# Reshaping a minibinder against a Porphyromonas cangingivalis DUF1232 protein

The target is a DUF1232 domain-containing protein from Porphyromonas cangingivalis: MQAQKIKALFFNDIPRFAKYFSETKLFDKLKRVAGKAAGEILLPILRLFYVMKAPTTPIHRKLHIAAALGYFIFPFDFIPDFLAPVLGFADDLVVATTVLKLVSKYCTDEIEMQAQRTRKRLFSCSK

The starting design is a 64-residue minibinder with three helices: SVSIDEVKKLVKQAASMLKKARKNGSSKRKIAKLKLLLKILLQEMMENGADEKEIEDVIEIVEQ

Co-folded model of the target and the binder:
């Protein structure tokens, strides 16, 4: 009983940050990022988004992705501006690429094509 | 799917990043993100049969 309660509390962050996922807030943030030098994060984030949307992706993987994306768009994003913009996405990129490795078998060629097309559209809009 | 050995490699990488972030006095936000990543990876380890000592070692790293 005690060990089971400790494990539940320990993993509570996963569903908690998954609750912060919002497609609208995700794309609002991606549009802001697309106009900056740190655009490297766009493709990993878009791949995760499309893997999460795919019906073939198991629910527990969708939860992991939603938590990672929820943290990326977390409403209290407190990034020290004096450290330069590139430092503000380094940890997000590591999280995104690591979670992407866990779900890589669900990232089909079609999902990759969708991610690339959306990235191009975001860059076009950002000029 | 990724193998348990690959998951353990990702755990080691994320744990090293968390230890460096703590040593460097990184922001609470960066530490929380690395903790979240380790928790996701730990769930994967547990689902793939990691033994109890390996699981406890990761929990200790996260809770430091």
């Amino acid at each position: 009983m005690q060990a089971q309660k400790i494990k539940a509390l320990f993993f509570n962050d996963i569903p908690r940050f998954a609750k912060y996922f919002s497609e609208t807030k995700l794309f609002d943030k991606l549009k802001r990022v697309a106009g900056k030098a740190a655009g490297e994060i766009l493709l990993p984030i878009l791949r995760l988004f499309y893997v999460m949307k795919a019906p073939t992706t198991p629910i527990h993987r969708k939860l992991h992705i939603a938590a990672a994306l929820g943290y990326f768009i977390f409403p209290f994003d407190f990034i020290p501006d004096f450290l330069a913009p590139v430092l503000g996405f380094a940890d997000d990129l590591v999280v995104a690429t690591t979670v992407l490795k866990l779900v890589s078998k669900y990232c089909t060629d079609e999902i990759e094509m969708q991610a690339q097309r959306t990235r191009k559209r975001l860059f076009s809009c950002s000029k | 799917s990724v193998s348990i050995d690959e998951v353990k490699k990702l755990v080691k990488q994320a744990a090293s990043m968390l230890k460096k972030a703590r040593k460097n006095g990184s922001s609470k936000r960066k530490i929380a993100k690395l903790k979240l990543l380790l928790k996701i990876l730990l769930q994967e380890m547990m689902e793939n049969g990691a033994d109890e000592k390996e699981i406890e070692d990761v929990i200790e790293i996260v809770e430091q």

The site is mostly helical. The target offers nonpolar surfaces around F10, F11 and I14, at Y71, and along V94, V95, T98 and L102. Among them lie the acidic D13, D91 and D92, the basic R61 and the polar H64. The binder meets this surface mainly with its second helix.

Each round makes substitutions in the template, meaning the best design so far. The structures and binding effects, however plausible, are all computed predictions rather than measurements.

## Round 1: K33→A

Binder K33, on helix 2, rests against target Y71 and forms salt bridges with D91 and D92. With K33→A installed, the design is predicted to be a superior binder, and it becomes the template.

Alanine keeps only the Y71 contact. The salt bridges may not have repaid the cost of confining a long, charged side chain and stripping away its water.

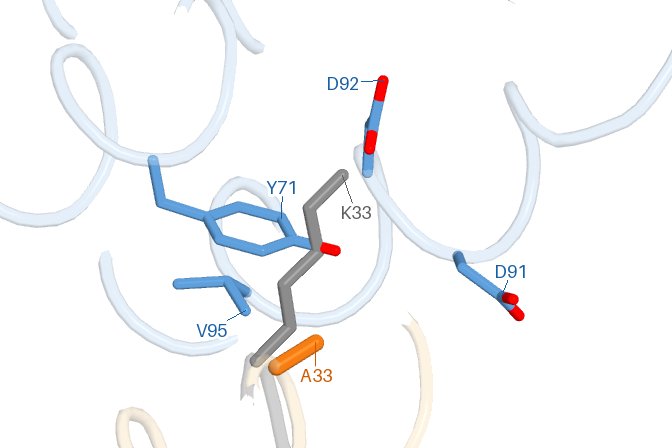
K33→A beside target Y71, D91, D92 and V95, with the old side chain gray, the new one orange and target residues blue. Only one of the repeated predictions is pictured each time, with dashes for its possible hydrogen bonds; only those that persist from model to model count as bonds in the text.

## Round 2: R29→A + K39→H

On helix 2, binder R29 hydrogen-bonds to the target backbone at Y71, F72 and F74 and pairs with D77 and D92. Binder K39 touches target F10 and F11, bonds to the F10 backbone and pairs with D13. Should both substitutions be adopted, the target is expected to be held more weakly, so the template stands.

A29 retains a backbone bond to Y71 and contact with F76, while H39 touches F11 and hydrogen-bonds to D13. Losing the salt bridges and much of the hydrogen bonding probably hurts, though neither substitution can be singled out.

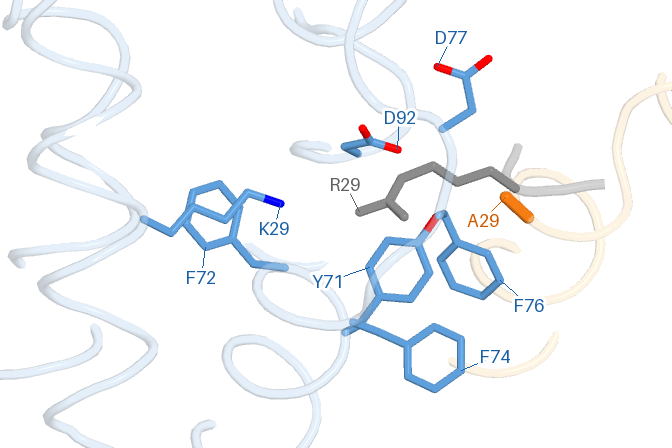
R29→A with target Y71, F72, F74, F76, D77 and D92.

## Round 3: E63→L

Binder E63, on helix 3, lies against target F10. Applied to the template, E63→L is modelled as binding-neutral and is not kept.

Leucine touches the same ring, and its greasier surface apparently adds little.

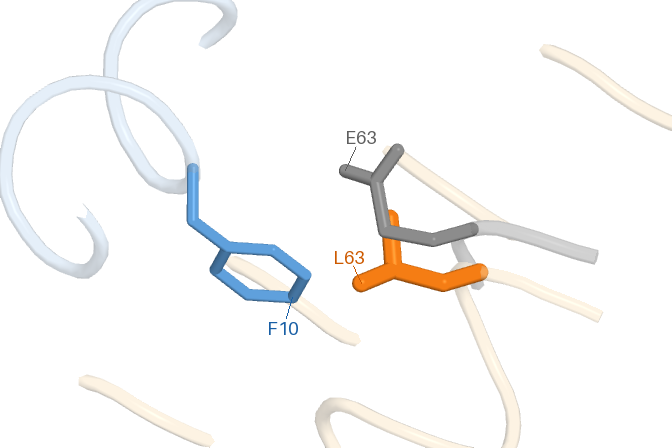
E63→L next to target F10.

## Round 4: R29→K + A33→I

Binder R29 holds its network of backbone bonds and salt bridges, and nearby A33 touches target Y71. In silico, R29→K + A33→I should lower affinity for the target, and the pair is dropped.

Lysine keeps the bridge to target D92 but loses D77 and the bonds to F72 and F74. Isoleucine adds contact with target D91 and V95. The cause could be the loss of arginine's branched hydrogen-bonding group, renewed bulk at position 33, or both.

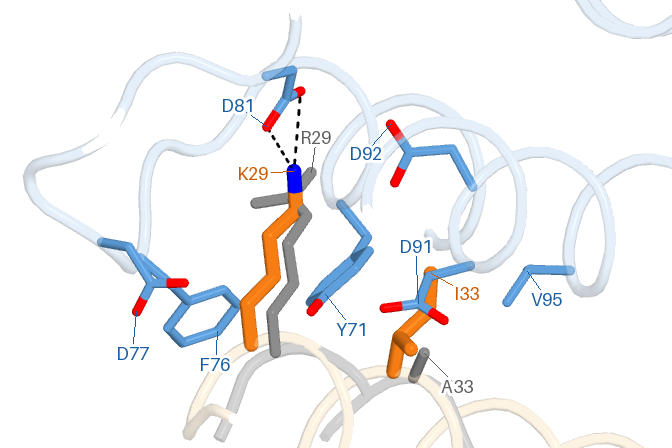
R29→K + A33→I among target Y71, F76, D77, D91, D92 and V95.

## Round 5: I59→V

Binder I59, on helix 3, also leans on target F10. With I59→V installed, the design is computed to be an equivalent binder, and isoleucine stays.

Valine touches target I6 as well as F10. Either branched, nonpolar side chain seems able to cover this spot.

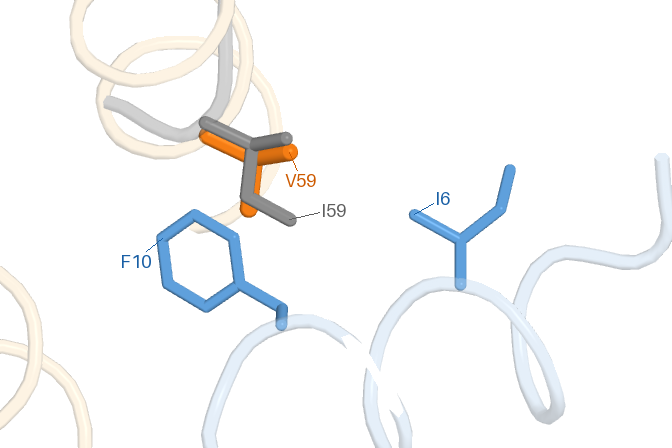
I59→V near target I6 and F10.

## Round 6: I40→L

Binder I40, on helix 2, nestles among target I14, H64 and V99. Should I40→L be adopted, the predicted hold on the target is weaker. The template keeps I40.

Leucine still meets I14 and H64 but misses V99, and binder L10 loses target T98. Since the two side chains are isomers, shape is the likely explanation: isoleucine branches closer to the backbone and may fit this recess better.

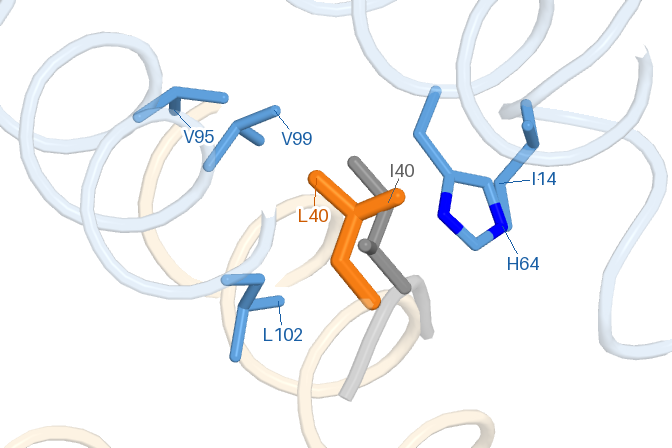
I40→L amid target I14, H64, V95, V99 and L102.

## Round 7: E44→D

Binder E44, further along helix 2, forms a salt bridge with target R61. Applied to the template, E44→D is predicted to be binding-neutral and is set aside.

Aspartate makes the same bridge, which suggests that the acid's length matters little.

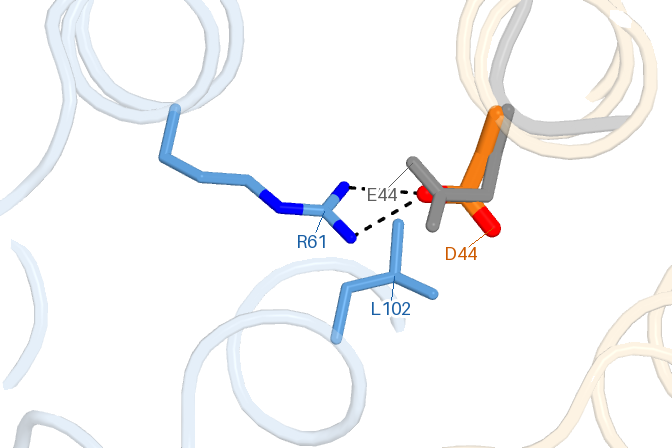
E44→D with target R61 and L102.

## Round 8: K19→R

Binder K19 sits on helix 1, without lasting contact with the target. In silico, K19→R should not appreciably alter affinity, and lysine remains.

Arginine finds no partner either, as might be expected of a swap that preserves charge away from the interface.

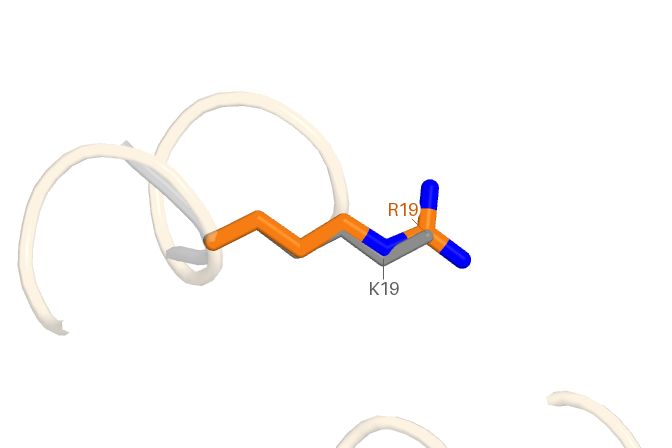
K19→R, with no target residue near enough to draw.

## Round 9: L42→A + E44→Y

On helix 2, binder L42 lies against target F10 and F11, while binder E44 pairs with target R61. With L42→A + E44→Y installed, the design is modelled as a superior binder. Both enter the template.

Alanine keeps only F11. Tyrosine lies against target R61 and L102, and binder E47 takes over the salt bridge to R61. The ring may add buried surface without sacrificing the charge pair, but trimming L42 could also ease the fit, so the credit belongs to the combination.

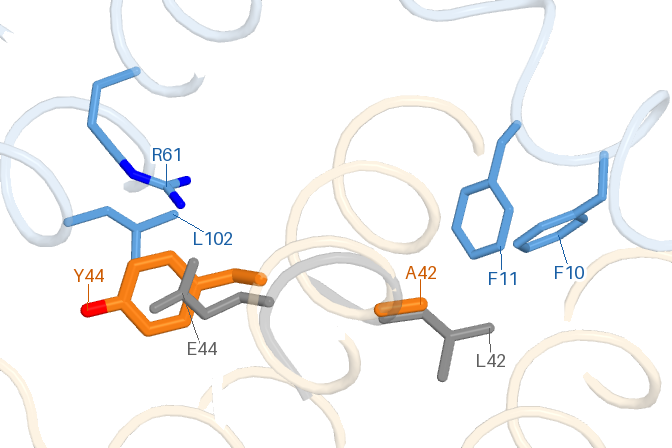
L42→A + E44→Y beside target F10, F11, R61 and L102.

## Round 10: K39→R + Y44→P

Binder K39 now touches target F10 and I14 and pairs with D13, while binder Y44 spans target R61 and L102. Should K39→R + Y44→P be adopted, the target is expected to be held far more weakly. Neither is kept.

Arginine preserves lysine's contacts and adds a bond to the F10 backbone. Proline touches L102 but leaves R61, and binder L41 and Q43 lose target L102 and I14, respectively. Proline is the likelier culprit, since it lacks the backbone NH that stabilizes a helix, although it is not tested alone.

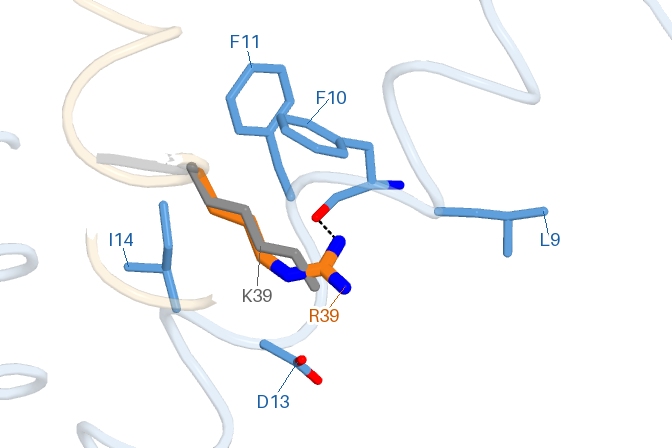
K39→R near target F10, F11, D13 and I14.

## Round 11: K39→S

Binder K39, with its bridge to target D13 and contacts with F10 and I14, now changes alone. Applied to the template, K39→S is computed to be binding-neutral, so lysine stays.

Serine still touches F10 and I14 but gives up the bridge. That charge pair apparently contributes little, or small contact shifts nearby compensate.

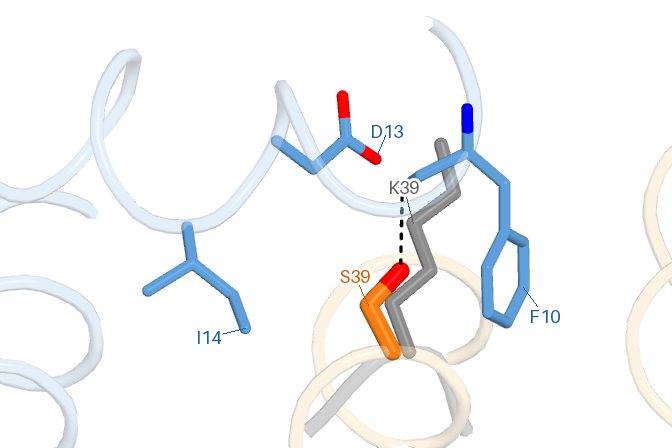
K39→S with target F10, D13 and I14.

## Round 12: L37→I

Binder L37, on helix 2, sits against target V95 and T98. In silico, L37→I should leave affinity about the same, and it is not carried forward.

Isoleucine also reaches target V94, and binder L36, L41 and E47 gain contacts, while binder R29 loses its bond to target F72. These shifts do not clearly explain the tie.

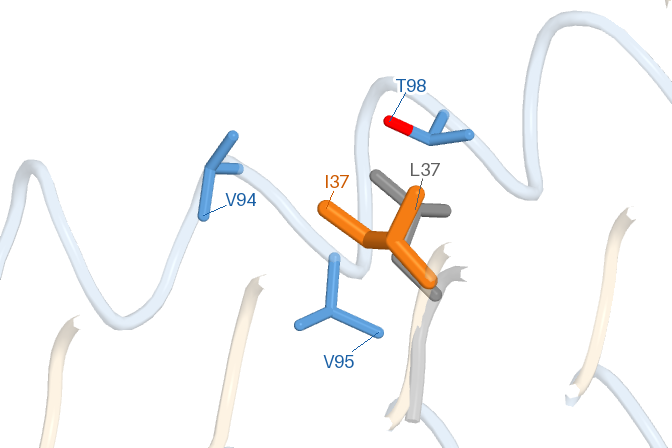
L37→I alongside target V94, V95 and T98.

## Round 13: L34→Y

Binder L34, on helix 2, makes no consistent contact with the target. With L34→Y installed, the design is predicted to bind better, and it becomes the template.

Tyrosine reaches target V94, while binder L37 loses target V95. The longer aromatic side chain probably extends the interface over nonpolar surface that leucine left uncovered.

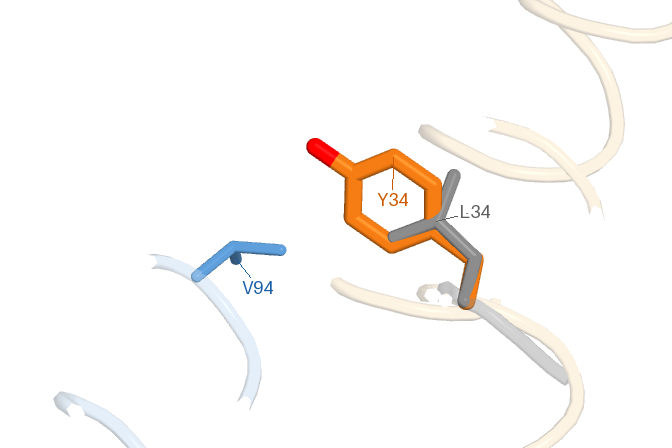
L34→Y next to target V94.

## Round 14: L10→F

Binder L10, on helix 1, only grazes target T98 and K101. Should L10→F be adopted, the target is expected to be held about equally tightly. Leucine remains.

Phenylalanine settles against target T98, K101 and L102. Why this fuller contact brings no gain is unclear.

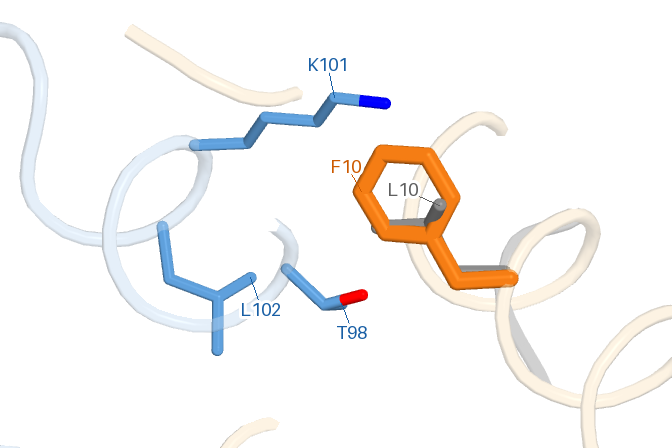
Binder L10→F with target T98, K101 and L102.

## Round 15: Q43→S

Binder Q43, on helix 2, touches target F11 and I14 and hydrogen-bonds to H64. Applied to the template, Q43→S is modelled as binding-neutral and is not adopted.

Serine loses I14 but keeps F11 and the bond to H64, which may be why a small polar residue suffices.

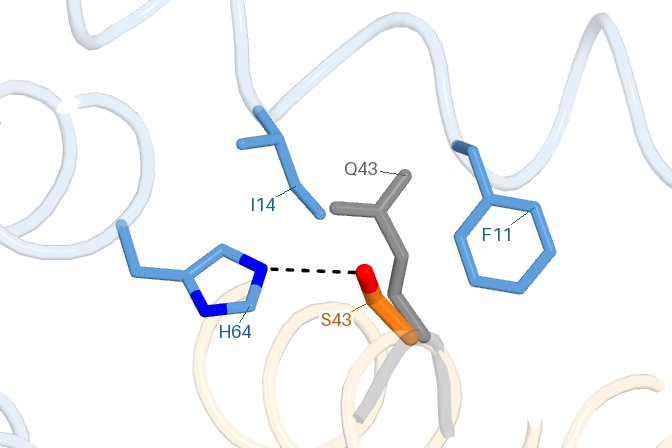
Q43→S among target F11, I14 and H64.

## Round 16: E63→S

Binder E63 still rests on target F10. In silico, E63→S should leave affinity essentially unchanged, so the template stands.

Serine makes no lasting target contact, and binder K30 loses a salt bridge to target D91. With leucine also neutral here, position 63 appears to contribute little.

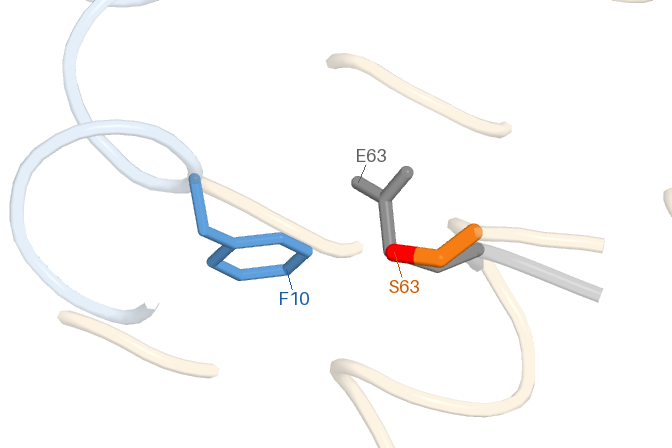
E63→S near target F10.

## The design with K33→A + L34→Y + L42→A + E44→Y

The best design overall comes from round 13: SVSIDEVKKLVKQAASMLKKARKNGSSKRKIAAYKLLLKILAQYMMENGADEKEIEDVIEIVEQ

It is predicted to bind far better than the starting design, and its interface is modelled with confidence.

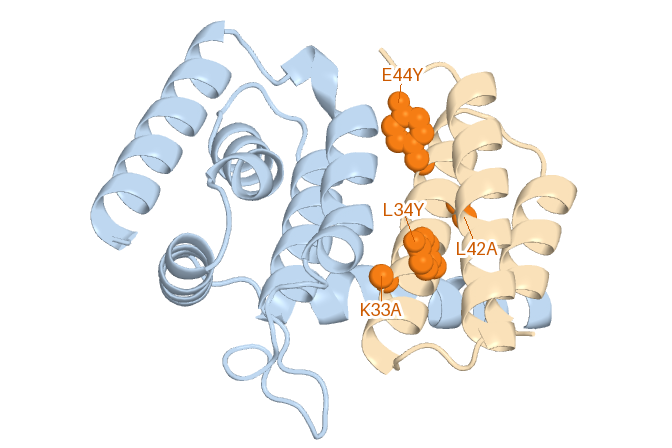
The final complex, with the target pale blue, the binder pale orange and the side chains changed from the start as orange spheres.

## What this target wants from a binder

The predictions favor an interface carried by helix 2, with binder L36, L37, I40 and L41 forming a nonpolar center and helix 3 covering target F10. At position 40, they prefer isoleucine to leucine. Near target Y71, they favor an arginine at binder position 29, bonded to the target backbone, together with a small alanine at 33.

Aromatic rings are favored on either side of that center: binder Y34 over target V94, and binder Y44, introduced together with A42, against target R61 and L102. Binder position 43 can reach target H64 with either glutamine or serine, and positions 10, 19, 37, 39, 59 and 63 tolerate the single substitutions tried.

The predictions argue against lysine at 33. From paired substitutions only, they also caution against replacing R29, placing isoleucine at 33 and, above all, putting proline at 44. Extra contacts and salt bridges do not by themselves ensure better predicted binding to this target.